# Shaping a minibinder against a Snodgrassella DUF6911 protein

A tryptophan on one of the target's strands is the most distinctive residue of this site, a large aromatic ring on a surface otherwise rich in small polar and acidic side chains. The target is a DUF6911 family protein from Snodgrassella, possibly a single domain of it, and the binder is an 86-residue minibinder.

Target sequence: MKFSLSWIINDDGGNTHLVDLSTIGYYLKLLKNNSGSITLDRLDNEIGAISLQVLSDKNQYLLTLGEDNGSEYIVRSYFNKLAKGEMIDILGDNWDARHLTHNYDIVINAFKSFYITGDVSRDLLS

Starting binder: MFKEIKFRPLNFRKTERKARYRVLLRRKNPDGTPEIFRFKVESDAPDPESLLKEIIKAAAEVLKEQGITDPDNWTLFIAGILYVKR

The predicted pose of the binder on its target:
């Protein structure tokens, strides 16, 4: 599998095609408790899970996974049915709070799963 | 010429009419401190080259609004935003 990693974290950004778990972990650590985004794109496939993204702001994380199923492009996301459906500003856009998590480990697990397997569990991102 | 960060565009055209992009304009001042502008672009561009042209134009307009007409020292960082359909 071939990947590209891109980020905008606080006041800096970049991308690399030299992607491994240690590189992913480095930028996820930089994102922790900071504002920004990280996107992990799959370059060798246009069907299935293609793009995993995390937005971080206000110590909350929004995970999204772009997927092409052959007929449409859909976005899977984290969803906490137990949270209140209020709107929260994340990086200048309003988001339903049920799509947000405070749990950094969920973010790590999603990126690791996508890098290793090319997908993320539907139990995590629906 | 902007220094650009290339990333693979998301295929928003199958699920959204327009896509949104976060853009960071950055340079280092002589004293080492960063100078930064942030903005968003909505685009229905059909391919990465057309999208990049739109974003470069918008970035140049942001700099022009600040009295900056020479983009040579500015780096451009672009991140697409994945939105959950409501």
């Amino acid at each position: 599998m071939k990947f590209s990693l891109s980020w905008i974290i606080n006041d800096d950004g970049g991308n690399t095609h030299l992607v491994d778990l240690s590189t992913i972990g480095y930028y996820l650590k930089l994102l922790k408790n900071n504002s920004g985004s990280i996107t992990l794109d799959r370059l060798d496939n246009e069907i299935g899970a293609i793009s995993l993204q995390v937005l971080s702001d206000k110590n909350q994380y929004l995970l999204t996974l772009g997927e092409d199923n052959g007929s449409e492009y859909i976005v899977r996301s984290y969803f906490n049915k137990l949270a209140k459906g209020e709107m929260i500003d994340i990086l200048g856009d309003n988001w339903d709070a049920r799509h947000l998590t405070h749990n950094y480990d969920i973010v790590i697990n999603a990126f690791k799963s996508f890098y290793i397997t090319g997908d993320v569990s539907r139990d995590l991102l629906s | 010429m902007f220094k650009e960060i290339k990333f693979r565009p998301l295929n928003f055209r199958k699920t959204e009419r327009k896509a949104r992009y976060r853009v960071l304009l950055r340079r280092k001042n002589p004293d080492g401190t960063p100078e930064i502008f942030r903005f968003k672009v909505e685009s229905d561009a059909p391919d990465p080259e057309s999208l990049l042209k739109e974003i470069i134009k918008a970035a140049a307009e942001v700099l022009k609004e600040q009295g900056i007409t020479d983009p040579d020292n500015w780096t451009l960082f672009i991140a697409g935003i994945l939105y959950v359909k409501r």

All structures and effects on binding described here come from computation, not experiment. Each variant is made from the best design so far, called the template, and compared with it. Substitutions always refer to the binder.

## 1. I5V and R8N

Binder I5, on the first strand, has no steady target contact, while R8, in the following loop, lies against target D41. The variant ranks about level, so the template stays. V5 also makes no steady contact, and N8 hydrogen-bonds to target S4 and S6, perhaps trading one modest polar interaction for another.

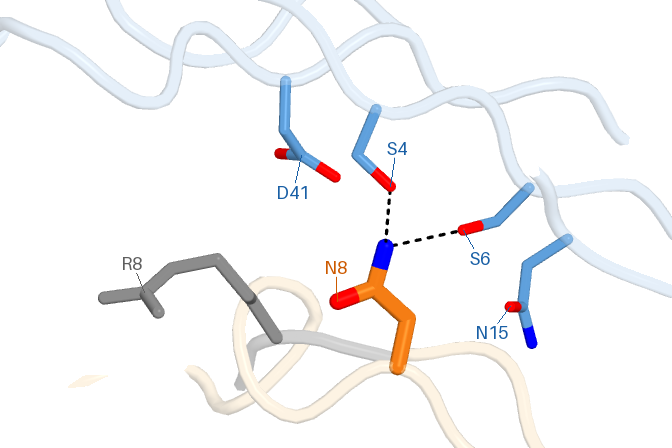
R8N near target S4, S6, N15 and D41, with the old binder laid onto the new pose, the old side chain gray, the new one orange and target residues blue. Dashes in these pictures mark polar contacts in a single prediction; some don't hold up in repeat predictions, and the text doesn't count them.

## 2. G80Y

Binder G80, on the fourth strand, hydrogen-bonds through its backbone to target Q53. Predicted affinity is essentially unchanged, and the glycine stays. Y80 keeps that bond and its ring adds no contact, suggesting that the main chain does the work here.

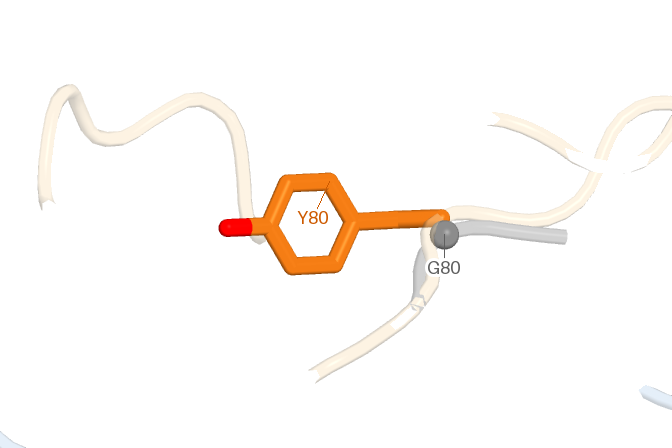
G80Y, with no target residue close enough to be drawn.

## 3. R22V

On the binder's second strand, R22 hydrogen-bonds to target S37 and rests against L91. The variant ranks far lower and is dropped. No reliable pose emerges, so the cause is uncertain, but a short valine side chain cannot supply a hydrogen bond.

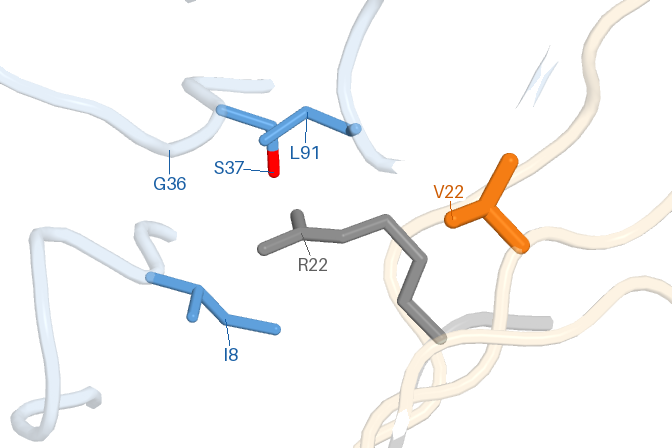
R22V with target I8, G36, S37 and L91.

## 4. L82M

Binder loop residue L82 nestles among target S51, Q53, T64, Y73 and V75, with a backbone hydrogen bond to Q53. The ranking hardly moves, and leucine stays. M82 keeps the bond and touches target S51, L52, Q53 and T64, so another flexible hydrophobic side chain appears to serve.

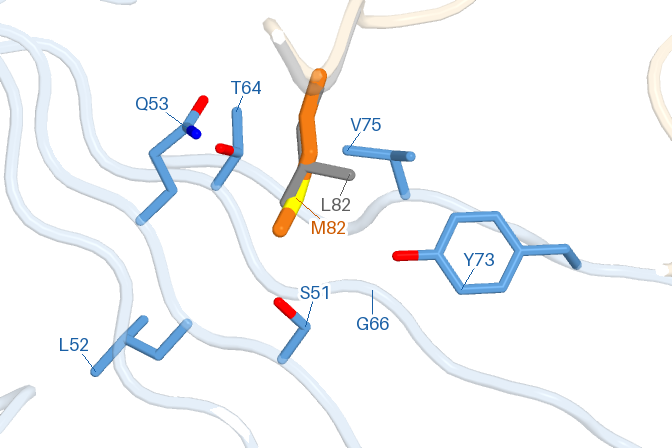
L82M with target S51, L52, Q53, T64, G66, Y73 and V75.

## 5. N11R

Binder loop residue N11 leans on target Y73. Predicted affinity rises, and this variant becomes the template. R11 forms a salt bridge with target E46, hydrogen-bonds to the backbone of R42 and N45, and touches I50. Its length and positive charge probably let it engage an acidic loop that asparagine cannot reach.

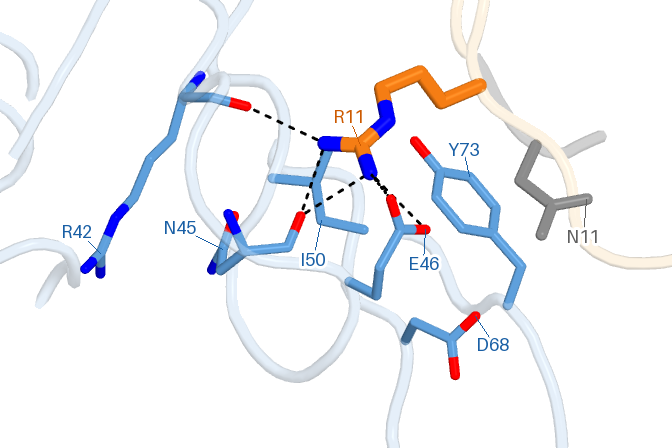
N11R with target R42, N45, E46, I50, D68 and Y73.

## 6. L10Q

Binder L10, next door in the same loop, has no steady target contact. The modelled interface deteriorates sharply, so leucine is retained. Q10 finds no steady partner either, while binder R8, F77 and V84 lose contacts with target S4, I8 and H99, respectively. Local contacts do not explain the drop.

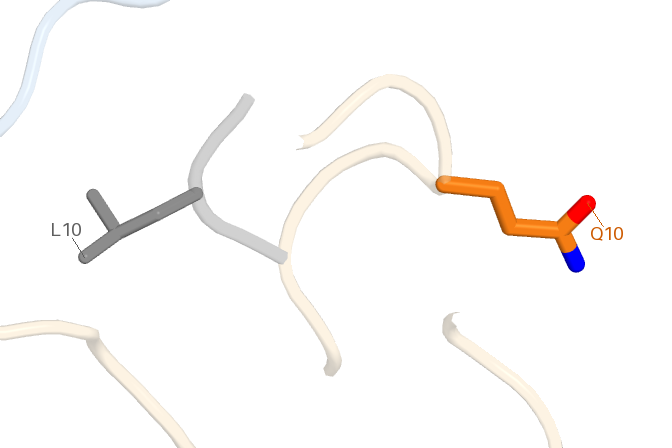
L10Q, with the old binder laid onto the new pose and no target residue near enough to be drawn.

## 7. R11E and R22W

Binder R11 pairs with target E46, and R22 meets target S37 and L91. The variant is far inferior by the score and is discarded, with no trustworthy pose to inspect. Glutamate might be repelled by the acidic loop, and tryptophan might crowd its neighbours, but the effects cannot be separated.

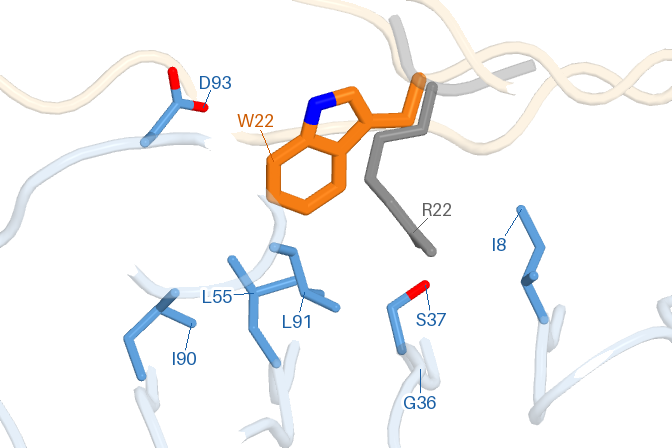
R22W with target I8, G36, S37, L55, I90, L91 and D93.

## 8. Y83R and V84P

Near the binder's C terminus, Y83 hydrogen-bonds to target D93 and lies against W95, while V84 touches target H99. The variant ranks higher, and both substitutions enter the template. R83 stays against W95, P84 contacts target T64, S77, W95 and H99, and binder I81 now reaches W95 too. Closer packing around the tryptophan is a plausible cause, though neither substitution can be credited alone.

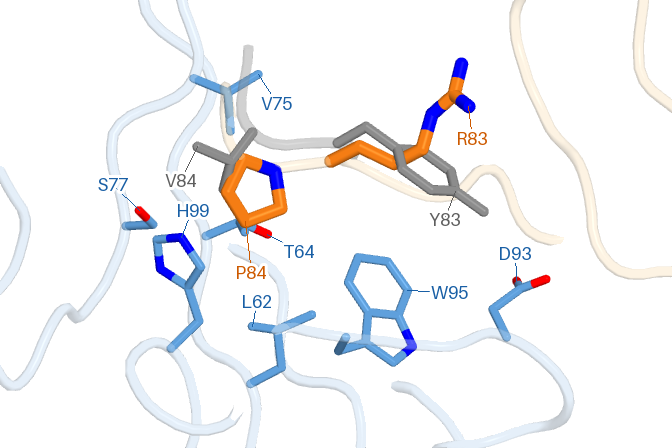
Y83R and V84P with target L62, T64, V75, S77, D93, W95 and H99.

## 9. R26H

Binder R26, on the second strand, forms a salt bridge with target D12. Predicted affinity falls, and arginine stays. H26 only grazes target D11 and D12, probably because histidine is too short and too weakly charged to maintain the pairing.

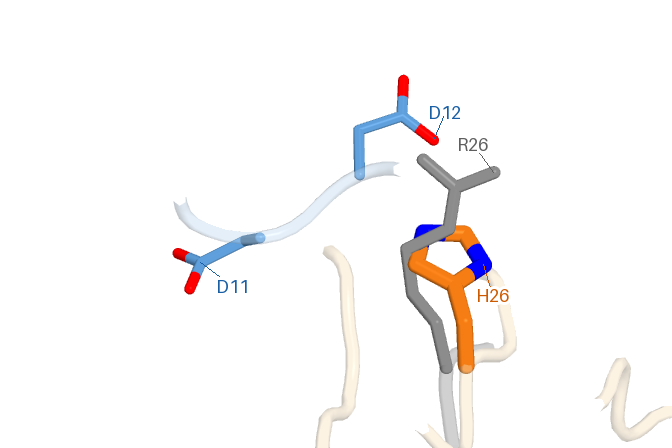
R26H with target D11 and D12.

## 10. R8S

In this template, binder R8 only brushes target S4, S6, H17 and D41. The variant ranks about the same and is not adopted. S8 hydrogen-bonds to target D41, which seems enough to replace a loosely engaged arginine.

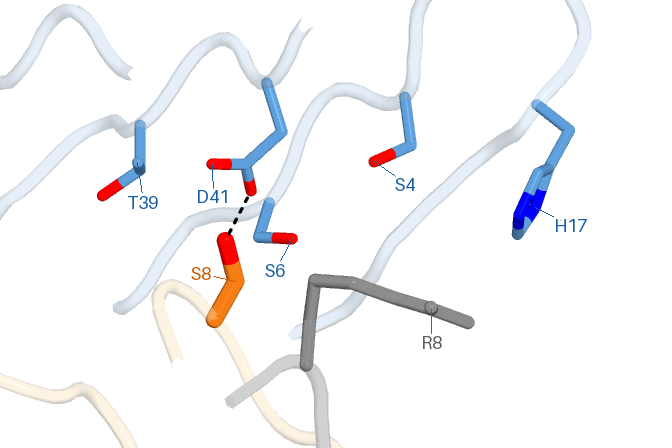
R8S with target S4, S6, H17, T39 and D41.

## 11. K6Y

Binder K6, on the first strand, makes only glancing contact with target N15. The modelled interface improves, making this the template. Y6 lies against target G14, and binder R8 gains a salt bridge with target D41. Glycine leaves its backbone exposed, which likely offers a good resting place for a flat ring.

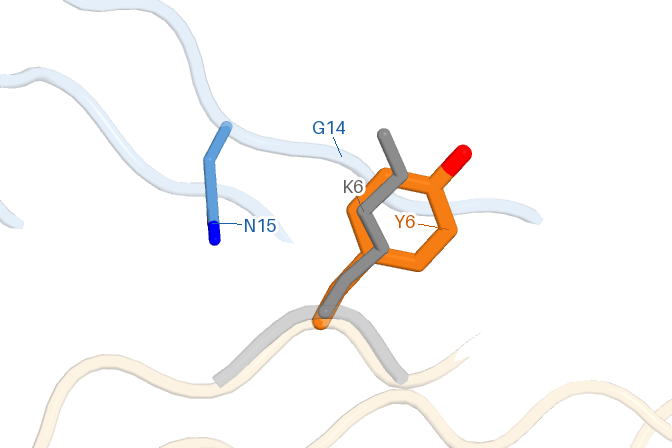
K6Y with target G14 and N15.

## 12. R8N and L10Q

Binder R8 now touches target S6 and pairs with D41, while L10 still lacks a steady partner. The variant is comparable by the score, and the template stands. N8 hydrogen-bonds to target S4 and D41, and Q10 hydrogen-bonds to target H17 and touches L43. These contacts may offset binder R11 losing target D68 and Y73, partners it holds in this template. Given variant 6, the effect of Q10 seems to depend on its surroundings.

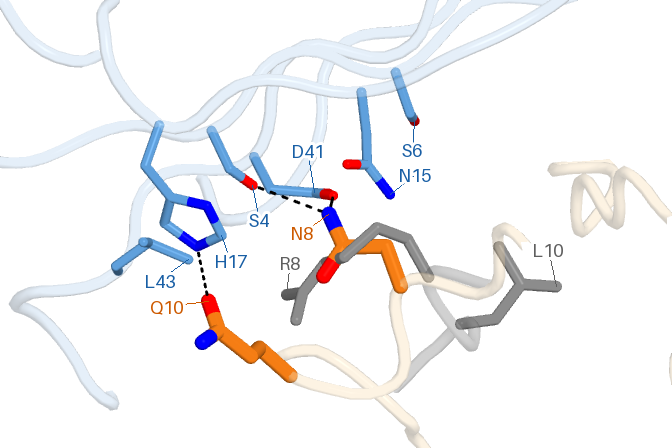
R8N and L10Q with target S4, S6, N15, H17, D41 and L43.

## 13. A79Q

Binder A79, on the fourth strand, sits against target I8. Predicted affinity holds steady, and alanine stays. Q79 hydrogen-bonds to target S6 and S37 and touches W7 and I8. The cost of stripping water from these polar groups may cancel the benefit of the new bonds.

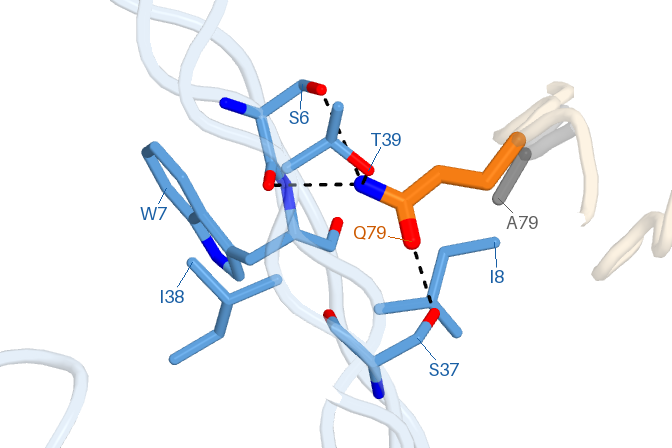
A79Q with target S6, W7, I8, S37, I38 and T39.

## 14. R11L

In the current template, binder R11 forms salt bridges with target E46 and D68, hydrogen-bonds to the E46 backbone and lies against Y73. The variant ranks worse and is set aside. L11 keeps only the Y73 contact, suggesting that hydrophobic packing cannot replace the charge pairing.

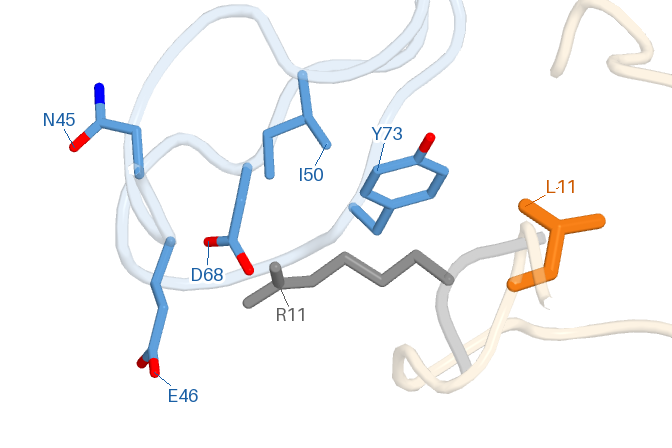
R11L with target N45, E46, I50, D68 and Y73.

## 15. R11Y and L82E

Binder R11 engages target E46 and D68, and L82 fills the patch around target T64, Y73 and V75. Predicted affinity falls steeply, and neither substitution is kept. Y11 merely skims target T39, while E82 hydrogen-bonds to Y73 but no longer packs against S51, Q53 or T64. Lost salt bridges and an acid in a partly hydrophobic patch could both contribute.

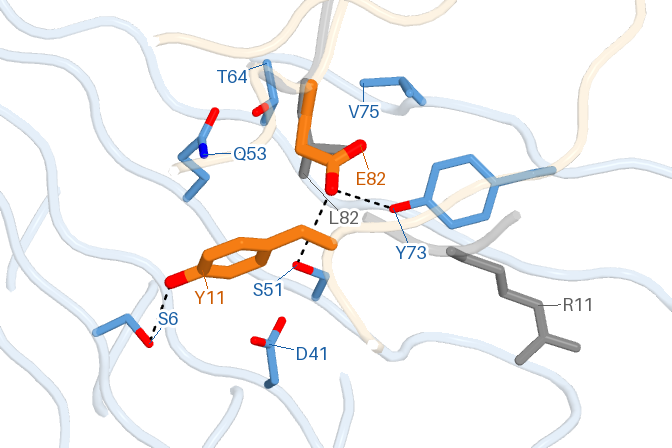
R11Y and L82E with target S6, D41, S51, Q53, T64, Y73 and V75.

## 16. R8S and L82N

Binder R8 pairs with target D41, and L82 occupies its patch beside target V75. The variant ranks lower, leaving the template in place. S8 scarcely reaches target S6 or D41, while N82 hydrogen-bonds to target T64, Y73 and the S51 backbone. Reduced hydrophobic packing may be responsible, but R8S cannot be cleared: variant 10 predates the D41 salt bridge.

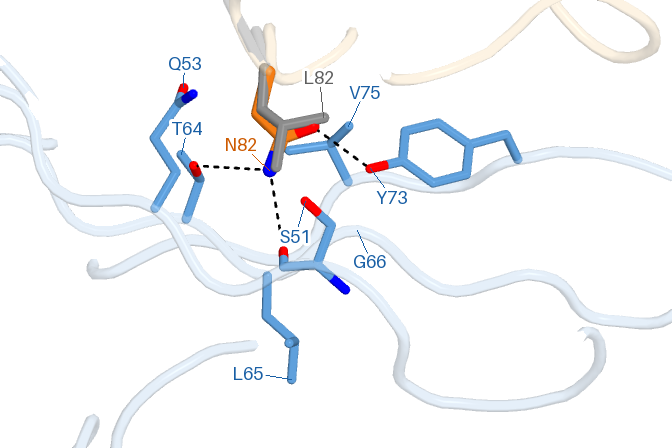
L82N with target S51, Q53, T64, L65, G66, Y73 and V75.

## 17. R8S and L82H

Again the substitutions replace binder R8, paired with target D41, and L82, seated among target S51, Q53, T64, Y73 and V75. The modelled interface deteriorates, and the pair is dropped. H82 keeps all of leucine's partners and adds hydrogen bonds to target T64 and Y73, while S8 loses the salt bridge. Either that loss or the burial of a polar ring could outweigh the added bonds.

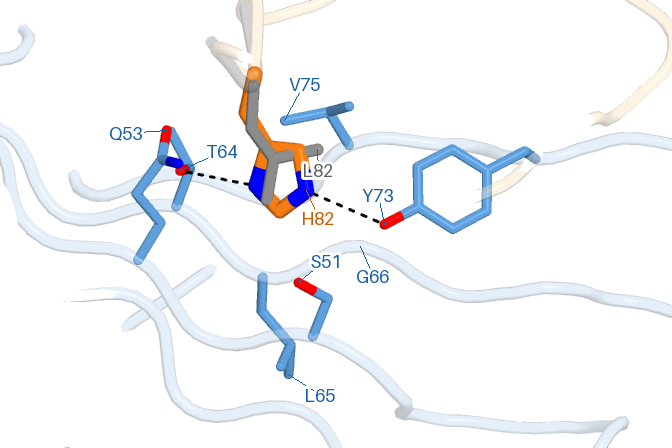
L82H with target S51, Q53, T64, L65, G66, Y73 and V75.

## 18. R11L and R13D

Binder R11 pairs with target E46 and D68. Nearby R13 also pairs with target D68, hydrogen-bonds to the S71 backbone and touches E72 and Y73. The variant is inferior by the score and is not kept. L11 hardly meets Y73, and D13 has no steady contact. Removing positive charge likely hurts, but R11L alone already ranks worse, so the share of R13D is unclear.

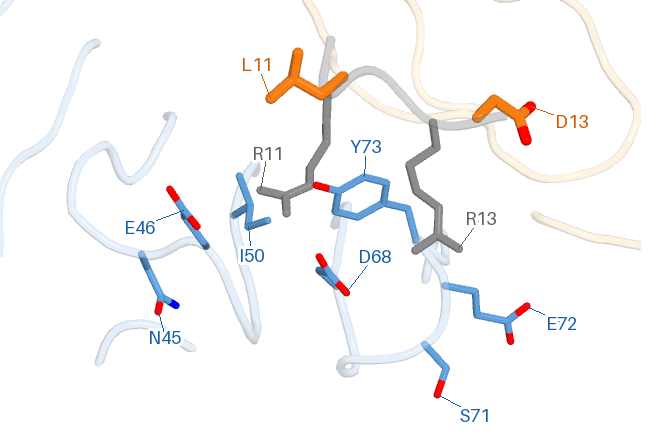
R11L and R13D with target N45, E46, I50, D68, S71, E72 and Y73.

## 19. R22H

Binder R22 hydrogen-bonds to target S37 and rests on L91. The ranking is little changed, and arginine stays. H22 hydrogen-bonds to target D93 instead. Set beside valine, this suggests that the position benefits from a polar partner, though not necessarily from arginine.

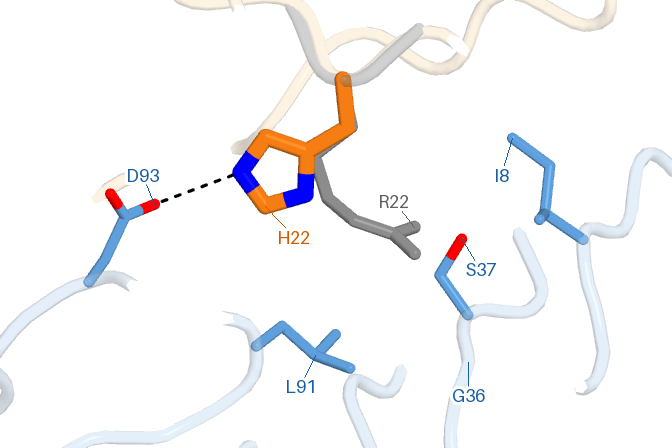
R22H with target I8, G36, S37, L91 and D93.

## The resulting design

The best design is variant 11, which carries K6Y, N11R, Y83R and V84P. It ranks far higher than the starting binder, and its interface is predicted with confidence.

Final binder: MFKEIYFRPLRFRKTERKARYRVLLRRKNPDGTPEIFRFKVESDAPDPESLLKEIIKAAAEVLKEQGITDPDNWTLFIAGILRPKR

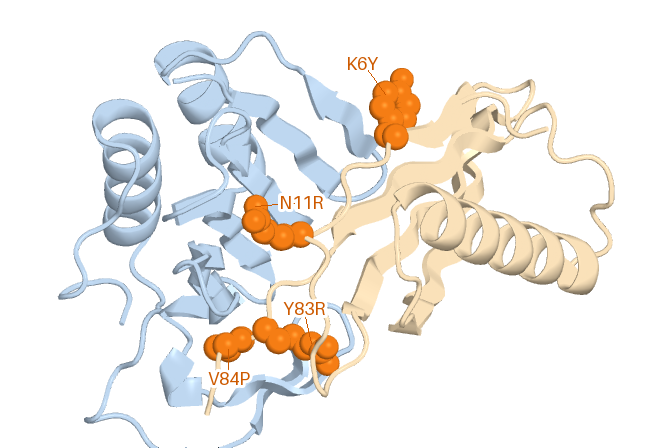
The whole final complex, with the target pale blue, the binder pale orange and side chains that differ from the start as orange spheres.

## What this target wants

The predictions favor long, positive side chains facing the target's acids. The clearest cases are binder R11, against target E46 and D68, and R26, against target D12. Binder R8, R13, R20, R38 and K40 add salt bridges to target D41, D68, D93 and D11, although the evidence for each is weaker or absent, and position 8 can tolerate small polar residues. Position 22 does well with arginine or histidine.

Elsewhere the models favor close packing: an aromatic ring at binder position 6 against target G14, leucine or methionine at 82 near target T64, and R83 with P84 around target W95. Binder L24, F77 and A79 cover target I8, while the backbone at binder positions 80 and 82 holds target Q53.

The predictions argue against removing the positive charge at binder position 11, histidine at 26 and valine at 22. Glutamine at 10 is risky, and polar residues at 82 are suspect, though they appear only in combinations. Extra hydrogen bonds alone do not reliably raise predicted affinity.